The target is a porin from Neisseriales.

Target sequence: MKHFAIALALAGLAGGAHAADYMFGAGNGTQQITRTPDGFGIGLNLDYLRDDHKGSAGGAGLEFALPLGPLTVAGGGKLMALSPDSGSATAALVGGRASFDVTPKIKLFGQAYYAPSSFASGSVNRVNDYAAGVRWNVVGPLSVEAGYRYFDIRRDNDSRSRKLADGAYLGAGLSF

Starting antibody Fv, with each chain numbered sequentially: VH: QITLKESGPTLVKPTQTLTLTCTVSGFDLTSYYIHWIRQPPGKALEWLGVIIGDDFTLYNAAFMSRLTITKDNSKNQVVLTMNNMDPVDTATYYCARSTHKGWYFDYWGQGTLVTVSS VL: DIQMTQSPSSLSASVGDRVTITCKASQDIYIYLAWYQQKPGKAPKLLIYDASTRFTGVPDRFSGSGYGTDFTFTISSLQPEDIATYFCQQYYSIPLTFGQGTKLEIK

All structures and binding effects here come from a model's calculations, not from experiments.

The first variant combines heavy Trp103Tyr with light Ile31Val, and it is a much poorer predicted binder than the starting design, which remains the reference. Heavy Trp103, in CDR-H3, lies against target Leu68 and Gly69, while light Ile31, in CDR-L1, rests on target Pro104. Both mutations keep the general chemistry but shrink the side chain, and the model can no longer place the antibody reliably. Lost nonpolar surface is a plausible cause, though the two effects cannot be separated.

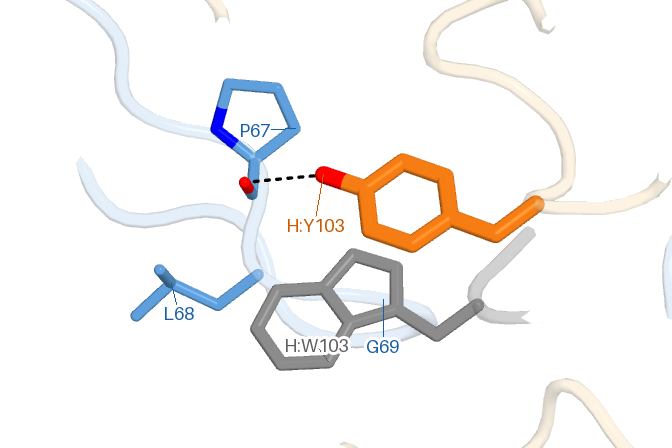
Heavy Trp103Tyr, with the old side chain in gray, the new one in orange, and target Pro67, Leu68 and Gly69 in blue. Dashes in these pictures mark polar contacts in a single prediction; the discussion ignores those that don't recur across predictions.

Heavy Tyr33Asp together with heavy Lys101Gly is strongly disfavored by the calculation. In the reference, Tyr33 of CDR-H1 touches target Phe40 and Pro67 and hydrogen-bonds to that proline's backbone. Lys101 of CDR-H3 meets the same proline and forms salt bridges with target Asp38 and Asp101, although it also sits near the like charge of target Lys107. The variant has no dependable binding geometry. It gives up a ring and a positive charge while adding an acid, any of which could hurt.

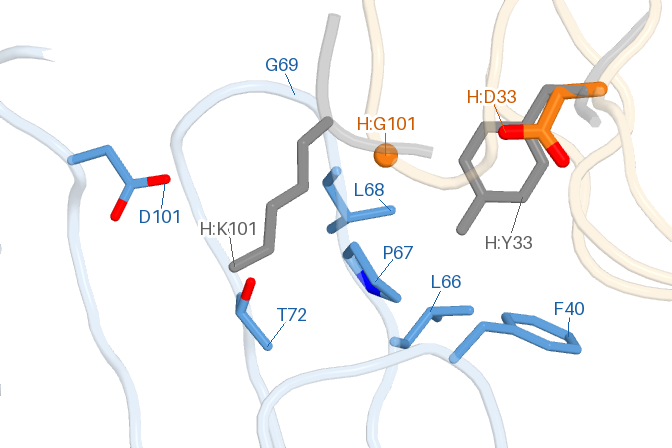
Heavy Tyr33Asp and Lys101Gly laid onto the reference pose, with target residues including Phe40, Pro67 and Asp101.

Heavy Tyr33Thr, made alone, is less likely to bind, by the model, and its placement on the target is uncertain. Threonine keeps a hydroxyl, but on a much shorter side chain. It probably cannot reach the backbone of target Pro67 as tyrosine does, or cover that residue and target Phe40 as a ring can.

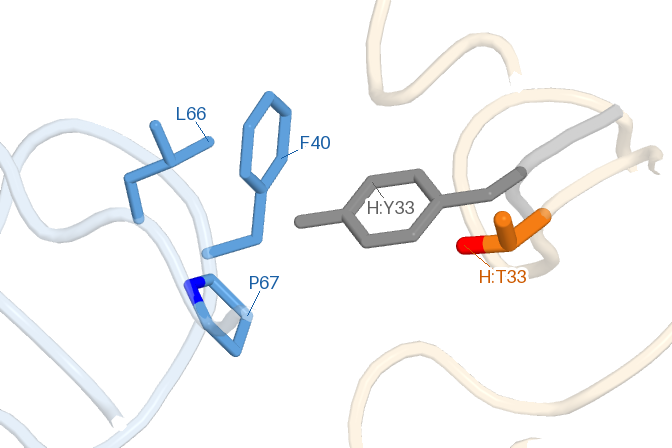
Heavy Tyr33Thr with target Phe40, Leu66 and Pro67.

At the same position, heavy Tyr33Lys is predicted to be severely damaging. Lysine is long and can donate hydrogen bonds, yet no convincing complex emerges. A flexible, charged chain is presumably a poor substitute for a flat ring beside target Phe40 and Pro67. Together with the threonine result, this suggests that the site needs tyrosine's combination of reach, rigidity and a polar tip.

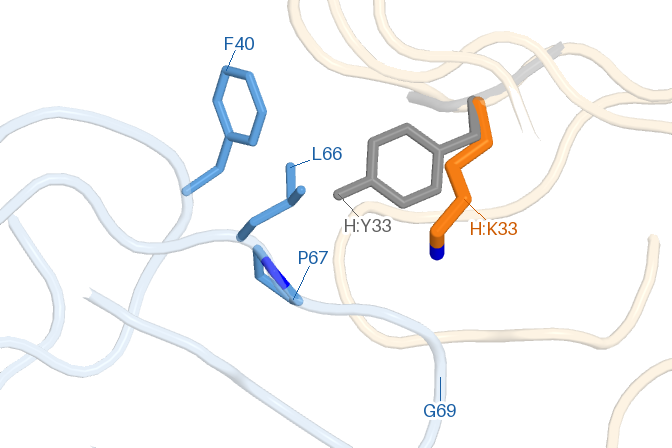
Heavy Tyr33Lys laid onto the reference pose, beside target Phe40, Leu66, Pro67 and Gly69.

In CDR-L1, light Tyr32Leu gives a far poorer predicted binder. The tyrosine contacts target Pro70, Asp101 and Val102, and hydrogen-bonds to the backbone of target Asp101. Leucine is hydrophobic, but it is shorter and its side chain cannot make that bond. The modelled complex is too uncertain to show new contacts, so this explanation rests on the old ones.

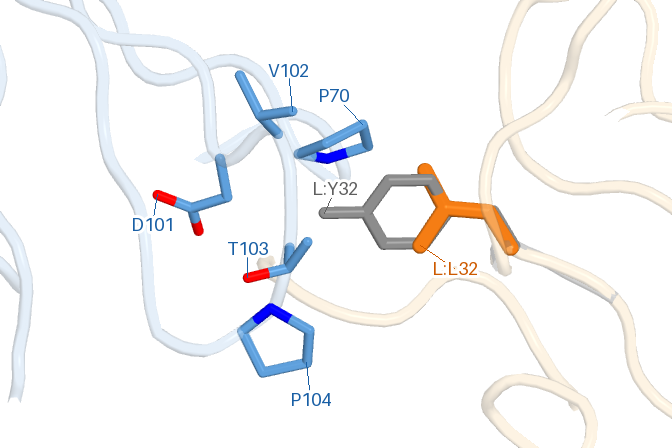
Light Tyr32Leu laid onto the reference pose, near target Pro70 and Asp101 through Pro104.

Pairing heavy His100Asp with light Tyr92Leu is favored by the calculation, and this variant becomes the reference. In CDR-H3, heavy Asp100 keeps the histidine's contact with target Pro67 and its main-chain hydrogen bond to the backbone of target Gly69, but no longer reaches target Phe40. In CDR-L3, light Leu92 sits against target Phe100 as the tyrosine did, so that contact does not require an aromatic partner.

Other residues adjust. Heavy Ile52 picks up target Phe40 as heavy Tyr33 lets go of it, light Tyr30 gains target Phe100, and light Tyr32 loses target Val102. The benefit may come from this redistributed packing, and neither mutation can be credited alone.

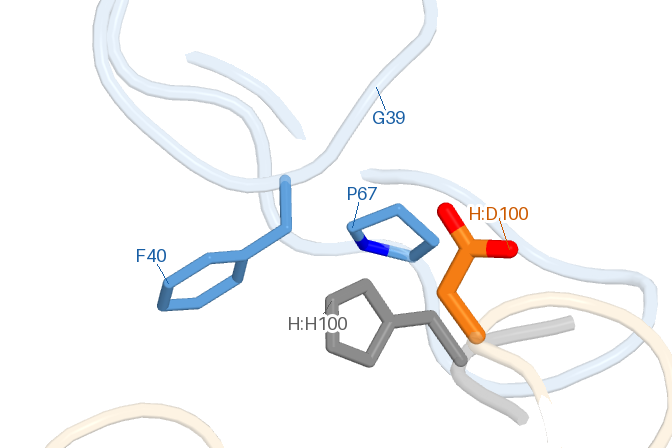
Heavy His100Asp with target Gly39, Phe40 and Pro67.

With those two mutations carried forward, light Tyr32Met is a poorer predicted binder. Methionine keeps the contact with target Pro70 and adds one with target Phe100, but the hydrogen bond to the backbone of target Asp101 disappears. Extra nonpolar contact apparently does not make up for losing the ring and its hydroxyl.

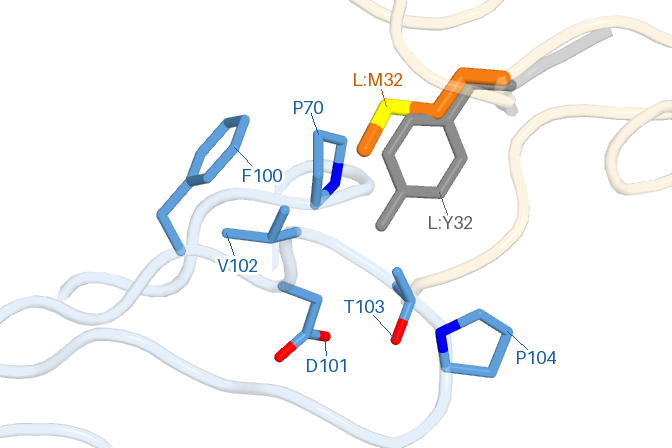
Light Tyr32Met with target Pro70 and Phe100 through Pro104.

Light Tyr32Ser makes the antibody much less likely to bind, by the model, and leaves it without a well-defined position. Serine's hydroxyl is probably too close to its own main chain to reach target Asp101, and there is little side chain left to cover target Pro70. Since leucine, methionine and serine all fall short, this position seems to need packing and hydrogen bonding together.

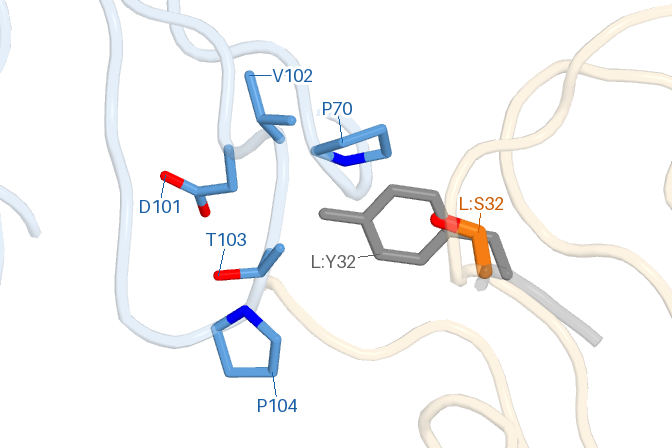
Light Tyr32Ser with target Pro70 and Asp101 through Pro104.

The next variant joins heavy Tyr33Asp to light Tyr30Leu, and the calculation disfavors it by a wide margin. In the reference, heavy Tyr33 still bonds to the backbone of target Pro67, and light Tyr30, in CDR-L1, lies on target Phe100 and Val102. No trustworthy arrangement is found for the variant. The earlier single mutations of heavy Tyr33 make the aspartate the likelier culprit, but this pair cannot tell us what the leucine does.

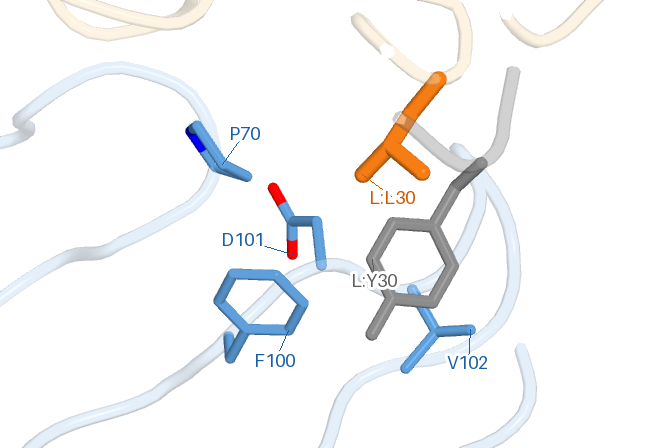
Light Tyr30Leu with target Pro70, Phe100, Asp101 and Val102.

Heavy Trp103Gln plus light Tyr30Trp is predicted to be damaging. Heavy Gln103 still touches target Leu68 but loses target Gly69, while light Trp30 keeps both target Phe100 and Val102. Elsewhere, heavy Phe56 gains target Phe40 and Phe64, heavy Ile52 leaves target Leu66, light Ile31 leaves target Pro104, and heavy Lys101 moves away from target Lys107. The antibody seems to settle differently, with the new contacts and the eased repulsion failing to offset the losses.

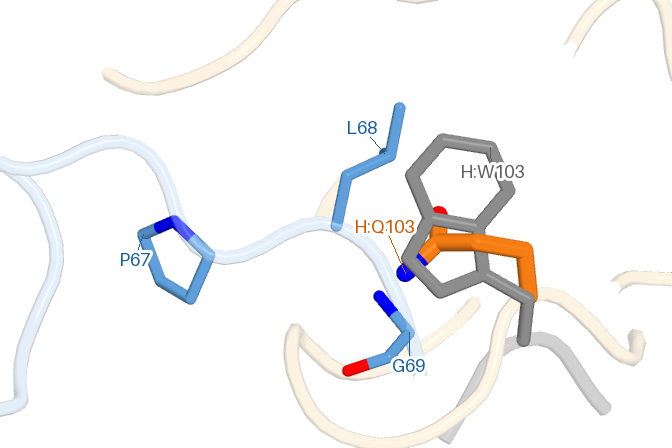
Heavy Trp103Gln with target Pro67, Leu68 and Gly69.

On its own, heavy Trp103Gln yields a much poorer predicted binder, for which the model finds no reliable fit. A broad indole ring can lie across target Leu68 and the exposed backbone at target Gly69, which a narrow, polar glutamine probably cannot match. The loss is larger than in the previous variant, suggesting that light Trp30 partly compensated there.

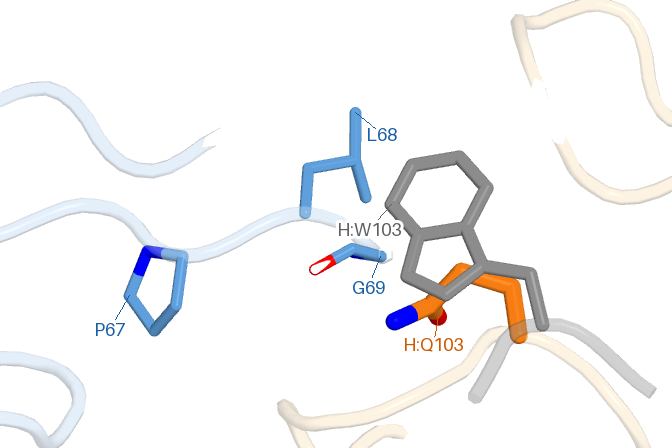
Heavy Trp103Gln beside target Pro67 through Gly69.

Heavy Asp100Thr with light Asp50Glu is predicted to be tolerated, with essentially no change, so the reference stays. Threonine preserves the contact with target Pro67 and the hydrogen bond to target Gly69, as one might expect for a bond made between backbones. In CDR-L2, the longer glutamate turns a glancing contact with target Pro104 into a fuller one, while heavy Ile52 loses target Leu66. Unless the two mutations cancel out, a negative charge at heavy position 100 appears unnecessary.

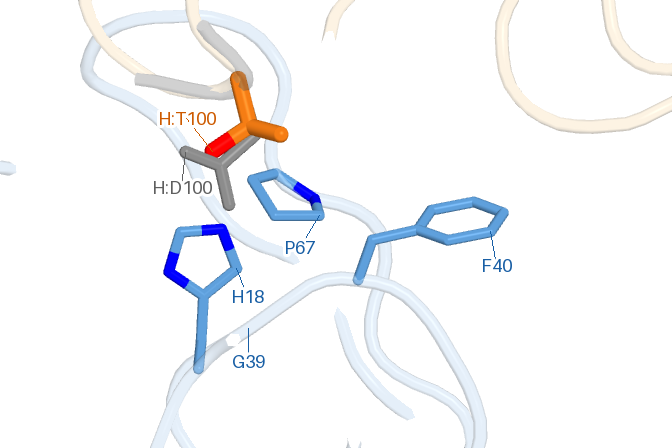
Heavy Asp100Thr with target His18, Gly39, Phe40 and Pro67.

Light Ile31Asp is heavily disfavored by the calculation. The isoleucine rests on target Thr103 and Pro104 in the reference, and with aspartate the complex becomes poorly defined. A carboxylate offers little nonpolar surface and is costly to strip of water, which likely makes it a bad neighbor for a proline ring.

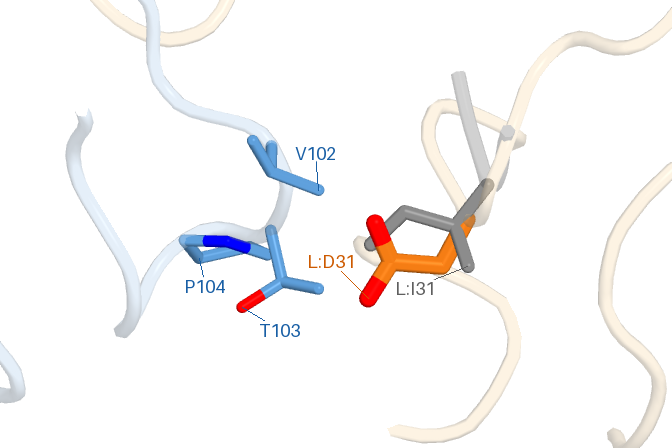
Light Ile31Asp with target Val102, Thr103 and Pro104.

A variant carrying heavy Gly53His and light Leu92Tyr is far less likely to bind, by the model, and gives no contacts firm enough to interpret. In the reference, heavy Gly53 of CDR-H2 only grazes target Phe40, and light Leu92 meets target Phe100. Tyrosine at light position 92 was compatible with the starting interface, so suspicion falls on the histidine, which could crowd the target or distort the loop. The return to tyrosine may also contribute.

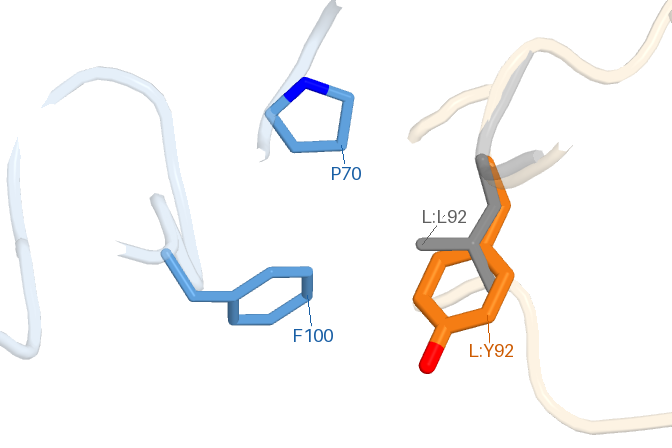
Light Leu92Tyr laid onto the reference pose, with target Pro70 and Phe100.

Light Tyr30Leu, this time alone, is a better predicted binder and becomes the reference. Leucine touches target Phe100 and Val102 just as tyrosine did, so the contacts themselves do not explain the gain. A compact aliphatic side chain may simply fit this hydrophobic patch more comfortably. The result also supports blaming heavy Tyr33Asp for the earlier loss when these two mutations were paired.

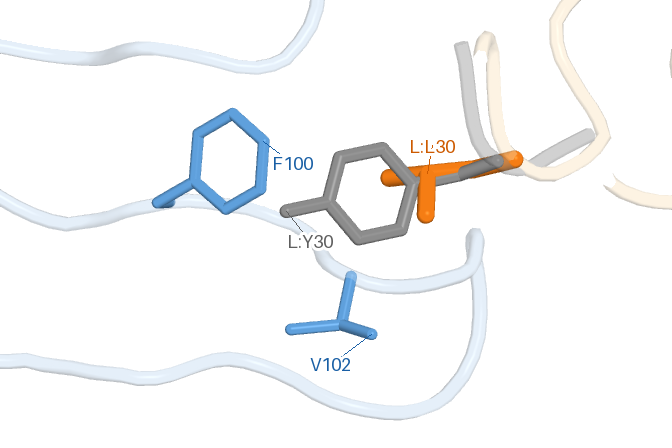
Light Tyr30Leu with target Phe100 and Val102.

That variant is the best overall, carrying heavy His100Asp, light Tyr30Leu and light Tyr92Leu. It is a far better predicted binder than the starting design, although the model is only moderately confident of its interface.

Final sequence: VH: QITLKESGPTLVKPTQTLTLTCTVSGFDLTSYYIHWIRQPPGKALEWLGVIIGDDFTLYNAAFMSRLTITKDNSKNQVVLTMNNMDPVDTATYYCARSTDKGWYFDYWGQGTLVTVSS VL: DIQMTQSPSSLSASVGDRVTITCKASQDILIYLAWYQQKPGKAPKLLIYDASTRFTGVPDRFSGSGYGTDFTFTISSLQPEDIATYFCQQYLSIPLTFGQGTKLEIK

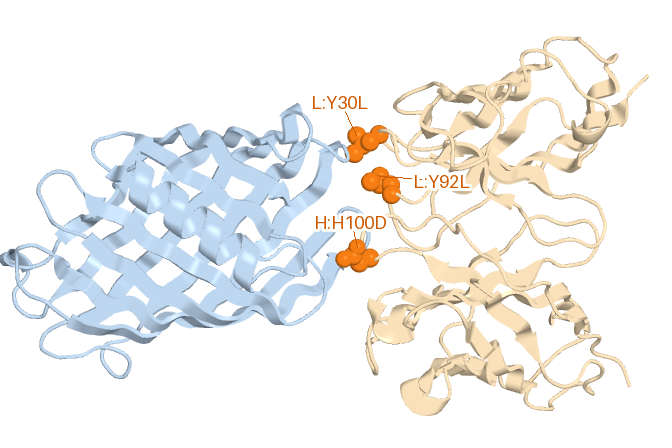
The whole final complex, with the target in pale blue, the antibody in pale orange and the side chains that differ from the start as orange spheres.

For this target, the predictions favor a largely hydrophobic interface fastened by hydrogen bonds to the target's backbone. They prefer tyrosine at heavy 33 and light 32, reaching target Pro67 and Asp101 respectively, tryptophan at heavy 103 over target Leu68 and Gly69, and isoleucine at light 31 against target Pro104. Around target Phe100 and Val102, leucine is favored at light 30 and fits at light 92. Heavy 100 bonds through its main chain and appears to accept aspartate or threonine. The best design also keeps heavy Ile52 on target Phe40, heavy Phe56 on target Leu66 and heavy Lys101 paired with target Asp38, though none of these is tested alone.

The calculations argue against replacing either hydrogen-bonding tyrosine with a residue that does only part of its job, shrinking heavy Trp103, or putting charge at heavy 33 or light 31. Less certainly, they also disfavor added bulk at heavy Gly53.